Target, the NIPSNAP protein from Clostridium: MFQLRTYTLASEEAAKIYLDIHWARHLKSLSKYGIKVHGVFLAKETNLAQVVALVSYEEGASISEVNAAYMKSPDLRADMEGFNIEDIISVDEILLEEAKYFQMEDDSRK

Starting minibinder: MSREEILREVMRFFDELMRRYAANKEKRERIESAWYYFFYQFRQGKNAEALREEFYDEIEEILSQ

The two are predicted to dock like this:
Amino acid sequence: MFQLRTYTLASEEAAKIYLDIHWARHLKSLSKYGIKVHGVFLAKETNLAQVVALVSYEEGASISEVNAAYMKSPDLRADMEGFNIEDIISVDEILLEEAKYFQMEDDSRK
Amino acid sequence: MSREEILREVMRFFDELMRRYAANKEKRERIESAWYYFFYQFRQGKNAEALREEFYDEIEEILSQ
């Protein structure tokens, strides 16, 4: 199961910090929760400062339970240390169905 | 109450808690984690009244220990 996550930040500076520092930490921590990160990006050519992440969850996982476990954990607080979370203006999530003729590879050593 | 009024209410309470428990690292860390959980879900558009109730319940649990 794939999910597109879009974080709208208060400024381009906040978006760059979020991308460069805090998403690097997320890469390490999210794997504990069975969340794979396929890409994380700074949105371009928009009027909004946004970070976009493409993630997937293990087959059969409850996305809501997995995210709740992460969000309640000390891992979220540690990942976000030093970031003013009030700079996060909105978080948008879209569930995605993968096209049957194309499967995204999940092994970084492939 | 509007979503913004609820956010301001919870934020003021969170700020007060962080000042009140400034010397208690364990409680501060748990309160901060509860705040992050509230804030992220709030920015995801979840029901603000329900999130406020959940936050207050979690704080009561933290402070009872």
């Amino acid at each position: 199961m794939f999910q597109l996550r879009t974080y709208t930040l208060a400024s381009e500076e906040a978006a760059k910090i979020y991308l460069d520092i805090h998403w690097a930490r997320h890469l390490k921590s999210l794997s504990k929760y069975g969340i794979k990160v396929h890409g994380v990006f700074l949105a371009k050519e928009t009027n909004l400062a946004q970070v976009v992440a493409l993630v997937s969850y293990e087959e059969g996982a409850s996305i809501s339970e997995v995210n709740a476990a992460y969000m309640k954990s000390p891992d979220l607080r540690a990942d976000m240390e030093g970031f003013n979370i009030e700079d996060i203006i909105s978080v948008d999530e879209i569930l995605l169905e993968e096209a049957k003729y194309f499967q995204m590879e999940d092994d970084s050593r492939k | 109450m509007s979503r913004e009024e609820i956010l301001r209410e919870v934020m003021r309470f969170f700020d007060e808690l962080m000042r009140r428990y400034a010397a208690n690292k364990e409680k501060r860390e748990r309160i901060e984690s509860a705040w992050y959980y509230f804030f992220y879900q709030f920015r995801q558009g979840k029901n603000a009244e329900a999130l406020r109730e959940e936050f207050y319940d979690e704080i009561e649990e933290i402070l009872s220990q």

All structures and outcomes here are computed predictions, not laboratory measurements.

## Step 1: positions 11, 36, 44

Q: How does the binder fare with M11F/Y36F/Q44N?

A: It underperforms badly in silico, so the starting design remains the incumbent, the best so far. In helix 1, F11 only grazes target E86, which methionine rested against. In helix 2, F36 trades target R77 for M80, while N44 preserves the hydrogen bond to target E93. No mutation can be blamed individually.

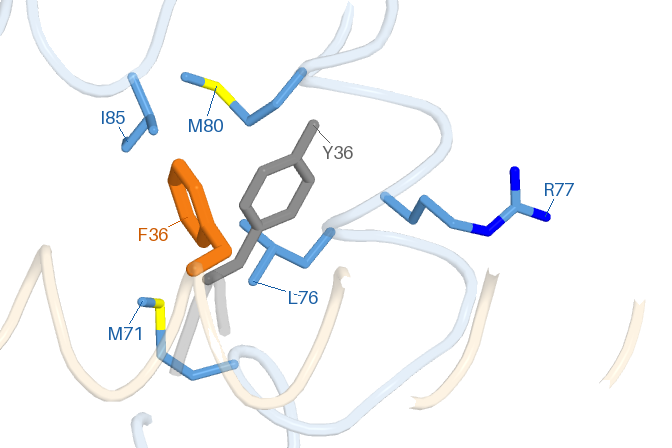
Y36F beside target L76, R77, M80 and I85, with the old side chain gray, the new one orange and target residues blue. Each close-up shows one of several predicted models, with close polar atoms joined by dashes; the discussion ignores those that don't recur across predictions.

## Step 2: positions 11, 29

Q: What comes of M11K/E29D?

A: The pair comes out ahead in the prediction and becomes the incumbent. K11 adds a salt bridge to target E86, which neutral methionine could not. The shorter D29, in helix 2, keeps the salt bridge to target R77 and adds a backbone hydrogen bond. Either or both may help.

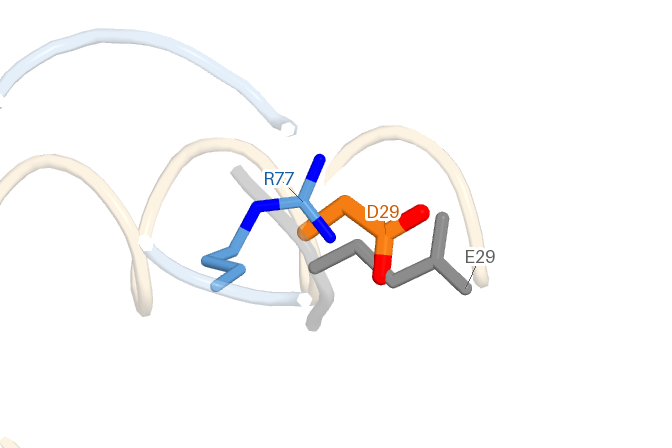
E29D beside target R77.

## Step 3: positions 11, 37, 39

Q: How does K11R/Y37R/F39S compare?

A: It falls far behind in the prediction. R11 still pairs with target E86, but in helix 2, R37 loses target A68 and K72, and little S39 loses E86. Removing the aromatic rings probably leaves this surface poorly covered.

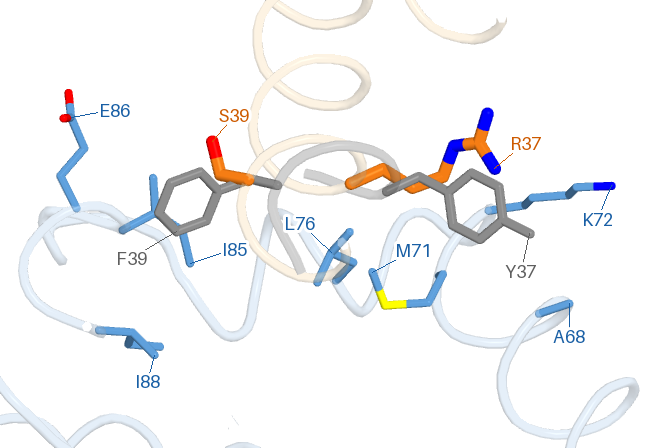
Y37R/F39S with target A68, M71, K72, I85 and E86.

## Step 4: positions 11, 39

Q: What happens with K11A/F39W?

A: The design underperforms by a wide margin in silico. A11, short and uncharged, gives up the salt bridge to target E86. W39 hydrogen-bonds to the target backbone at I85 and I88, while binder R43 loses its bonds to I88 and I89.

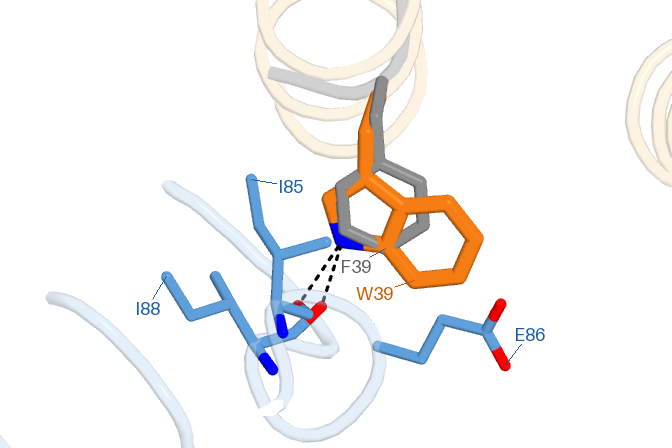
F39W with target I85, E86 and I88.

## Step 5: positions 33, 43, 44

Q: Where does S33D/R43K/Q44A, all in helix 2, stand?

A: About level in the prediction, so the incumbent stays. D33 turns a hydrogen bond with target R77 into a salt bridge. K43 loses target I88 and S90 but keeps the main-chain bond to V91. A44 releases target E93, which binder K46 now pairs with. Gains and losses may cancel.

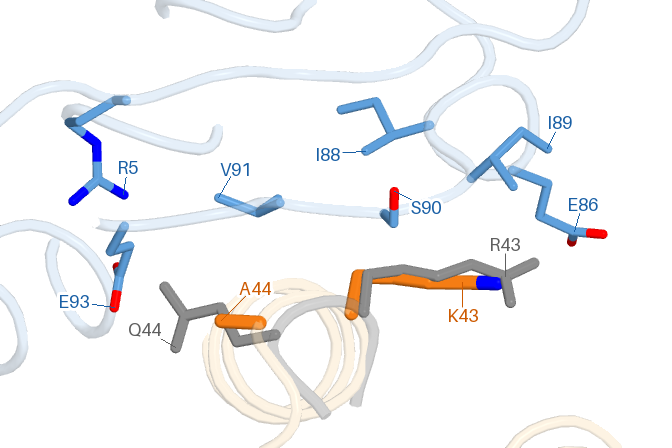
R43K/Q44A along target I88, I89, S90, V91 and E93.

## Step 6: positions 36, 44

Q: What does Y36E/Q44D do?

A: It underperforms heavily in silico, and no reliable binding arrangement emerges. Plausibly, a carboxylate suits neither the tyrosine's place against hydrophobic target L76 and I85 nor the glutamine's place beside acidic E93.

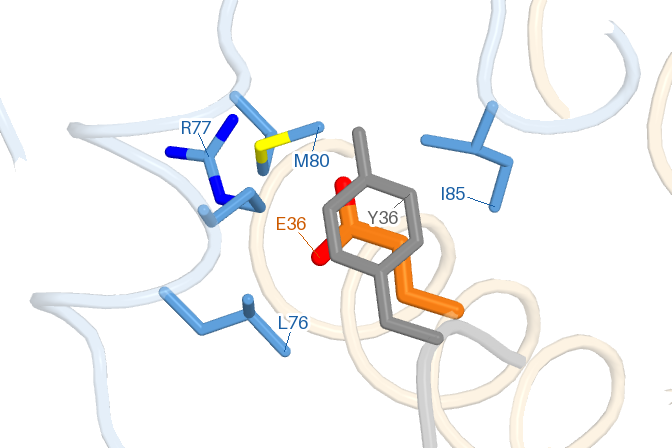
Y36E with target L76, R77, M80 and I85.

## Step 7: positions 11, 29, 39

Q: How is K11R/D29S/F39Y judged?

A: It roughly ties in silico and is not kept. R11 preserves the salt bridge to target E86, whereas S29 offers R77 only a hydrogen bond. Y39 adds hydrogen bonds to the target backbone at E86 and I88, as binder R43 loses those to I88 and I89.

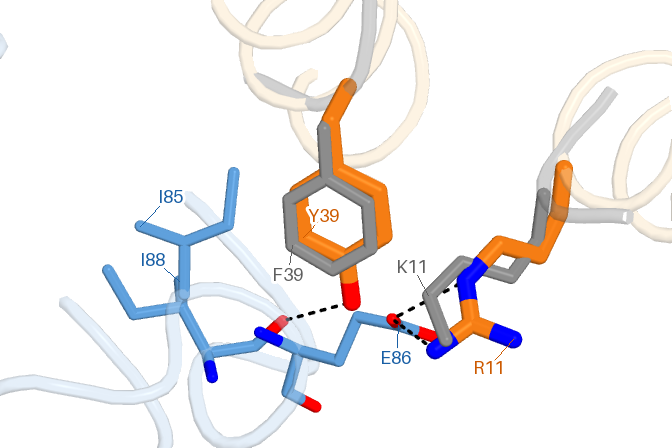
F39Y/K11R with target I85, E86 and I88.

## Step 8: positions 18, 35, 43

Q: What follows from M18E/W35Y/R43K?

A: The variant comes out behind in the prediction. Position 18, in helix 1, has no lasting target contact either way. Y35, in helix 2, rests on target I85 and hydrogen-bonds to E86, which tryptophan merely brushed. K43 loses the bonds to target I88 and I89, but it also appeared in the tie at step 5, so the cause is unclear.

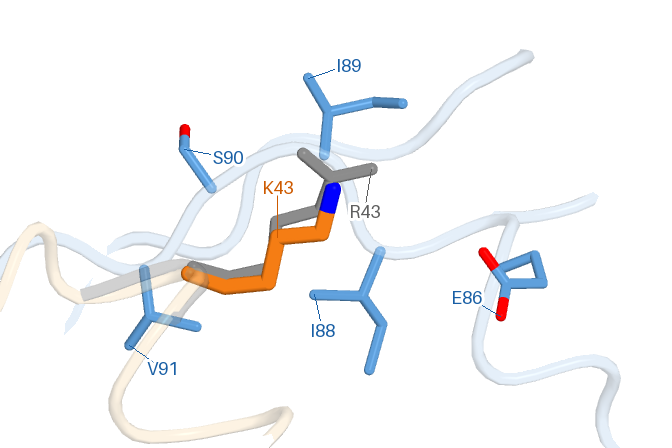
R43K with target I88, I89, S90 and V91.

## Step 9: positions 29, 35, 37

Q: How does D29Q/W35G/Y37F perform?

A: Far behind the incumbent, with the predicted complex too uncertain to read. Q29 removes a charge facing target R77, and F37 removes a hydroxyl from the ring lying against A68, M71 and K72. Flexible G35 may also destabilize helix 2.

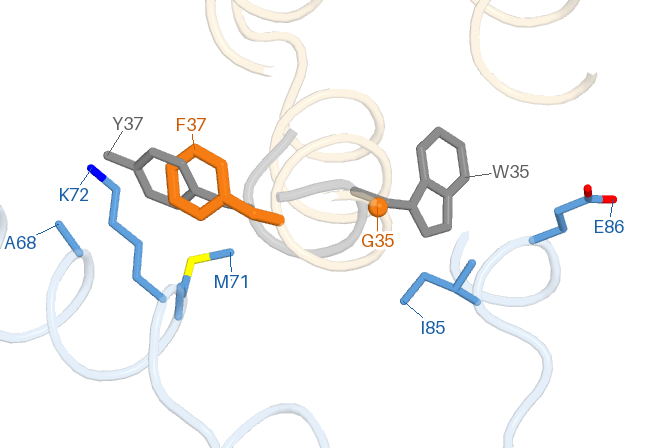
Y37F/W35G with target A68, M71, K72, I85 and E86.

## Step 10: positions 11, 33, 36

Q: What is the verdict on K11F/S33M/Y36F?

A: It underperforms severely in silico. F11 forfeits the salt bridge to target E86. M33 replaces a hydrogen bond to R77 with nonpolar contact on target L76 and R77, while F36 leaves both for M80. The lost polar pairings may outweigh the new packing.

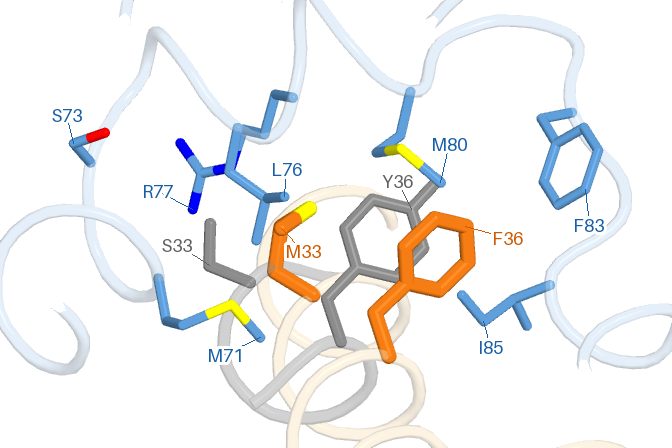
Y36F/S33M with target L76, R77, M80 and I85.

## Step 11: positions 11, 37, 39

Q: How does K11F/Y37W/F39I turn out?

A: The prediction puts it far behind. W37 covers the same target residues as tyrosine, but I39 loses target E86 and F11 hardly reaches it. Binder Y40 also leaves target L76 and I88. Neglecting E86 is one possible cost.

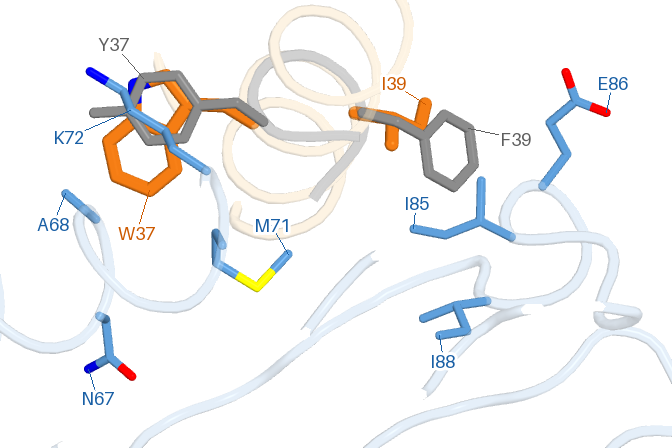
Y37W/F39I with target A68, M71, K72, I85 and E86.

## Step 12: positions 11, 40

Q: What results from K11V/Y40R?

A: It greatly underperforms in silico, with no dependable placement on the target. Valine cannot form a salt bridge with target E86. R40, in helix 2, probably suits the hydrophobic target M71, L76 and I88 less than tyrosine did.

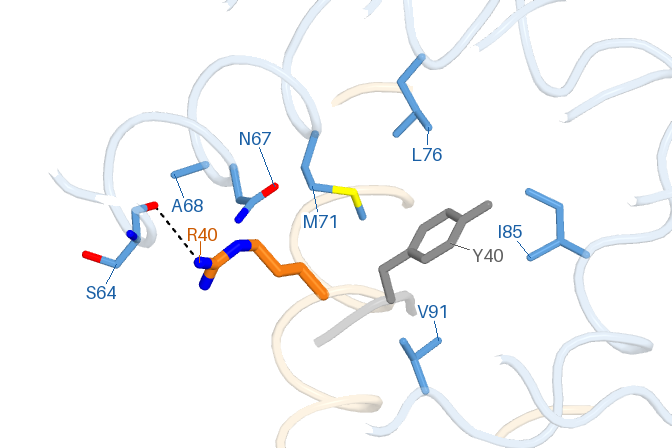
Y40R with target M71, L76, I85 and V91.

## Step 13: positions 39, 44

Q: Where does F39H/Q44F land?

A: Behind the incumbent in the prediction. H39 keeps phenylalanine's contacts and adds a hydrogen bond to the backbone of target I85. F44 spreads across target Y7, M71, V91 and E93 but loses the hydrogen bond to E93. The contacts do not readily explain the decline.

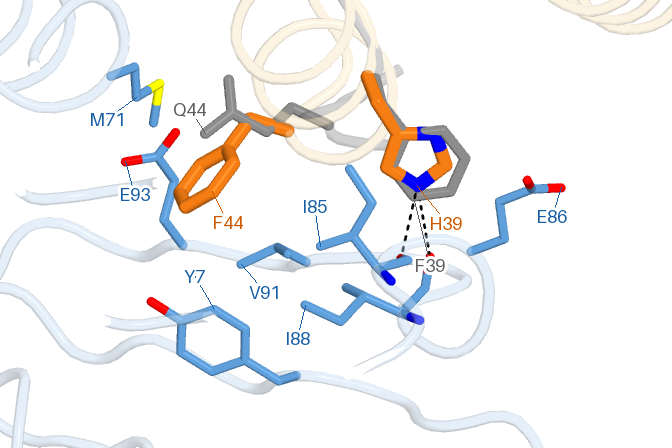
Q44F/F39H with target Y7, M71, I85, E86, V91 and E93.

## Step 14: positions 39, 40, 41

Q: What does F39Y/Y40L/Q41E, all in helix 2, yield?

A: It outperforms the incumbent in silico and replaces it. Y39 again bonds to the target backbone at E86 and I88, as binder R43 lets go of I88. L40 keeps target M71 and L76 and exchanges I88 for I85, while E41 leans more fully on M71. Leucine may fit this hydrophobic patch more neatly, though the credit cannot be divided.

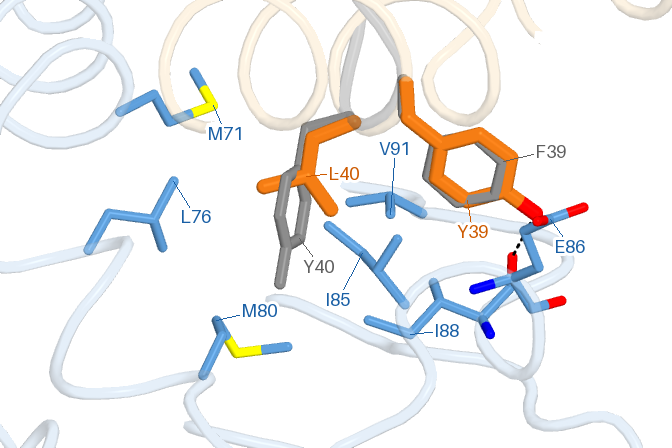
Y40L/F39Y with target M71, L76, I85, E86 and I88.

## Step 15: positions 32, 39, 40

Q: How does E32N/Y39F/L40D measure up?

A: It comes out far behind, and the prediction offers no trustworthy complex. N32 removes an acid in helix 2 beside target R77, and F39 lacks the hydroxyl for backbone bonding. Earlier incumbents carried F39, so a likelier problem is charged D40 facing target M71, L76 and I85.

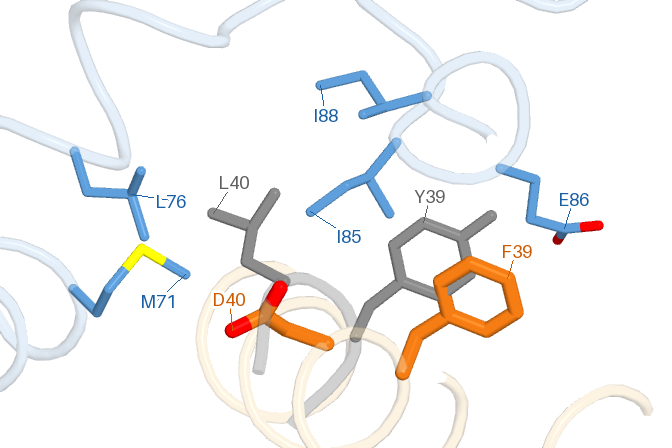
Y39F/L40D with target M71, L76, I85, E86 and I88.

## Step 16: positions 33, 36, 40

Q: What becomes of S33D/Y36I/L40T?

A: It underperforms sharply in silico, its position on the target unresolved. D33 was tolerated in step 5, which points toward I36 and T40. Both are smaller than their predecessors and β-branched, so they may strain the helix and underfill the space around target L76 and I85.

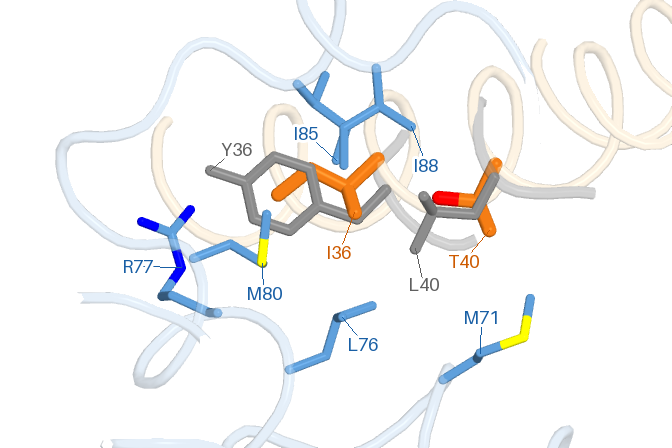
L40T/Y36I with target M71, L76, M80 and I85.

## Step 17: positions 15, 32, 44

Q: What is the effect of D15E/E32Q/Q44L?

A: It comes out ahead in the prediction and takes over as incumbent. Position 15, in helix 1, has no steady target contact before or after, and Q32 rests against target R77 as glutamate did. L44 gives up the hydrogen bond to target E93 and lies along V91, D92 and E93. Nonpolar contact with this strand may help, although bulkier F44 accompanied a decline.

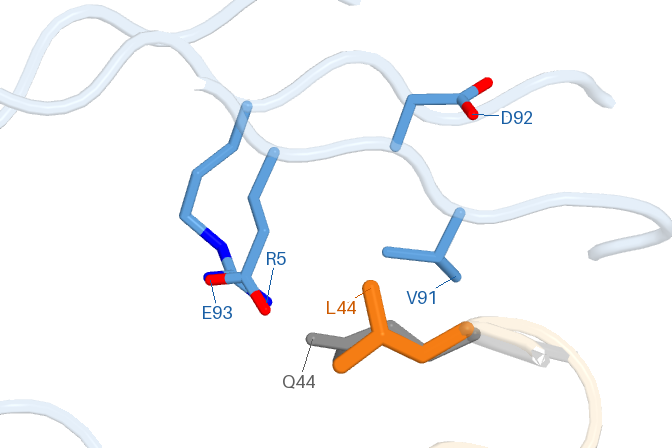
Q44L with target R5, V91, D92 and E93.

## What this target wants

The best design carries M11K/D15E/E29D/E32Q/F39Y/Y40L/Q41E/Q44L and far outperforms the start in silico, with a confidently predicted interface.

Final sequence: MSREEILREVKRFFEELMRRYAANKEKRDRIQSAWYYFYLEFRLGKNAEALREEFYDEIEEILSQ

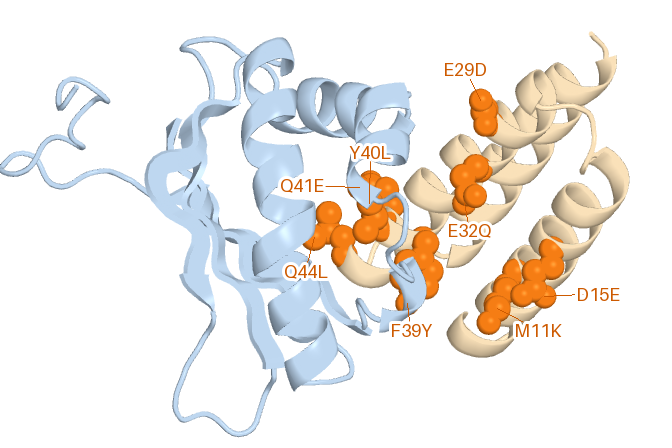
The final complex, target pale blue and binder pale orange, with side chains that differ from the start as orange spheres.

Since mutations always came in groups, preferences at single positions are inferences. At the interface's center, the predictions favor the binder's Y36 against target L76, R77, M80 and I85, Y37 against A68, M71 and K72, and L40 against M71 and I85. Every variant replacing either tyrosine falls far behind.

Around this core, they favor a positive side chain at binder position 11 for target E86, and small polar or acidic ones at 29 and 33 for target R77. Y39 supplies both a ring and hydrogen bonds to the target backbone. Along the target's strand, binder R43 bonds main chain to main chain with V91, and leucine suits position 44.

The predictions disfavor uncharged replacements for binder K11, charged or β-branched residues at 36 and 40, nonaromatic residues at 39, and probably glycine within helix 2.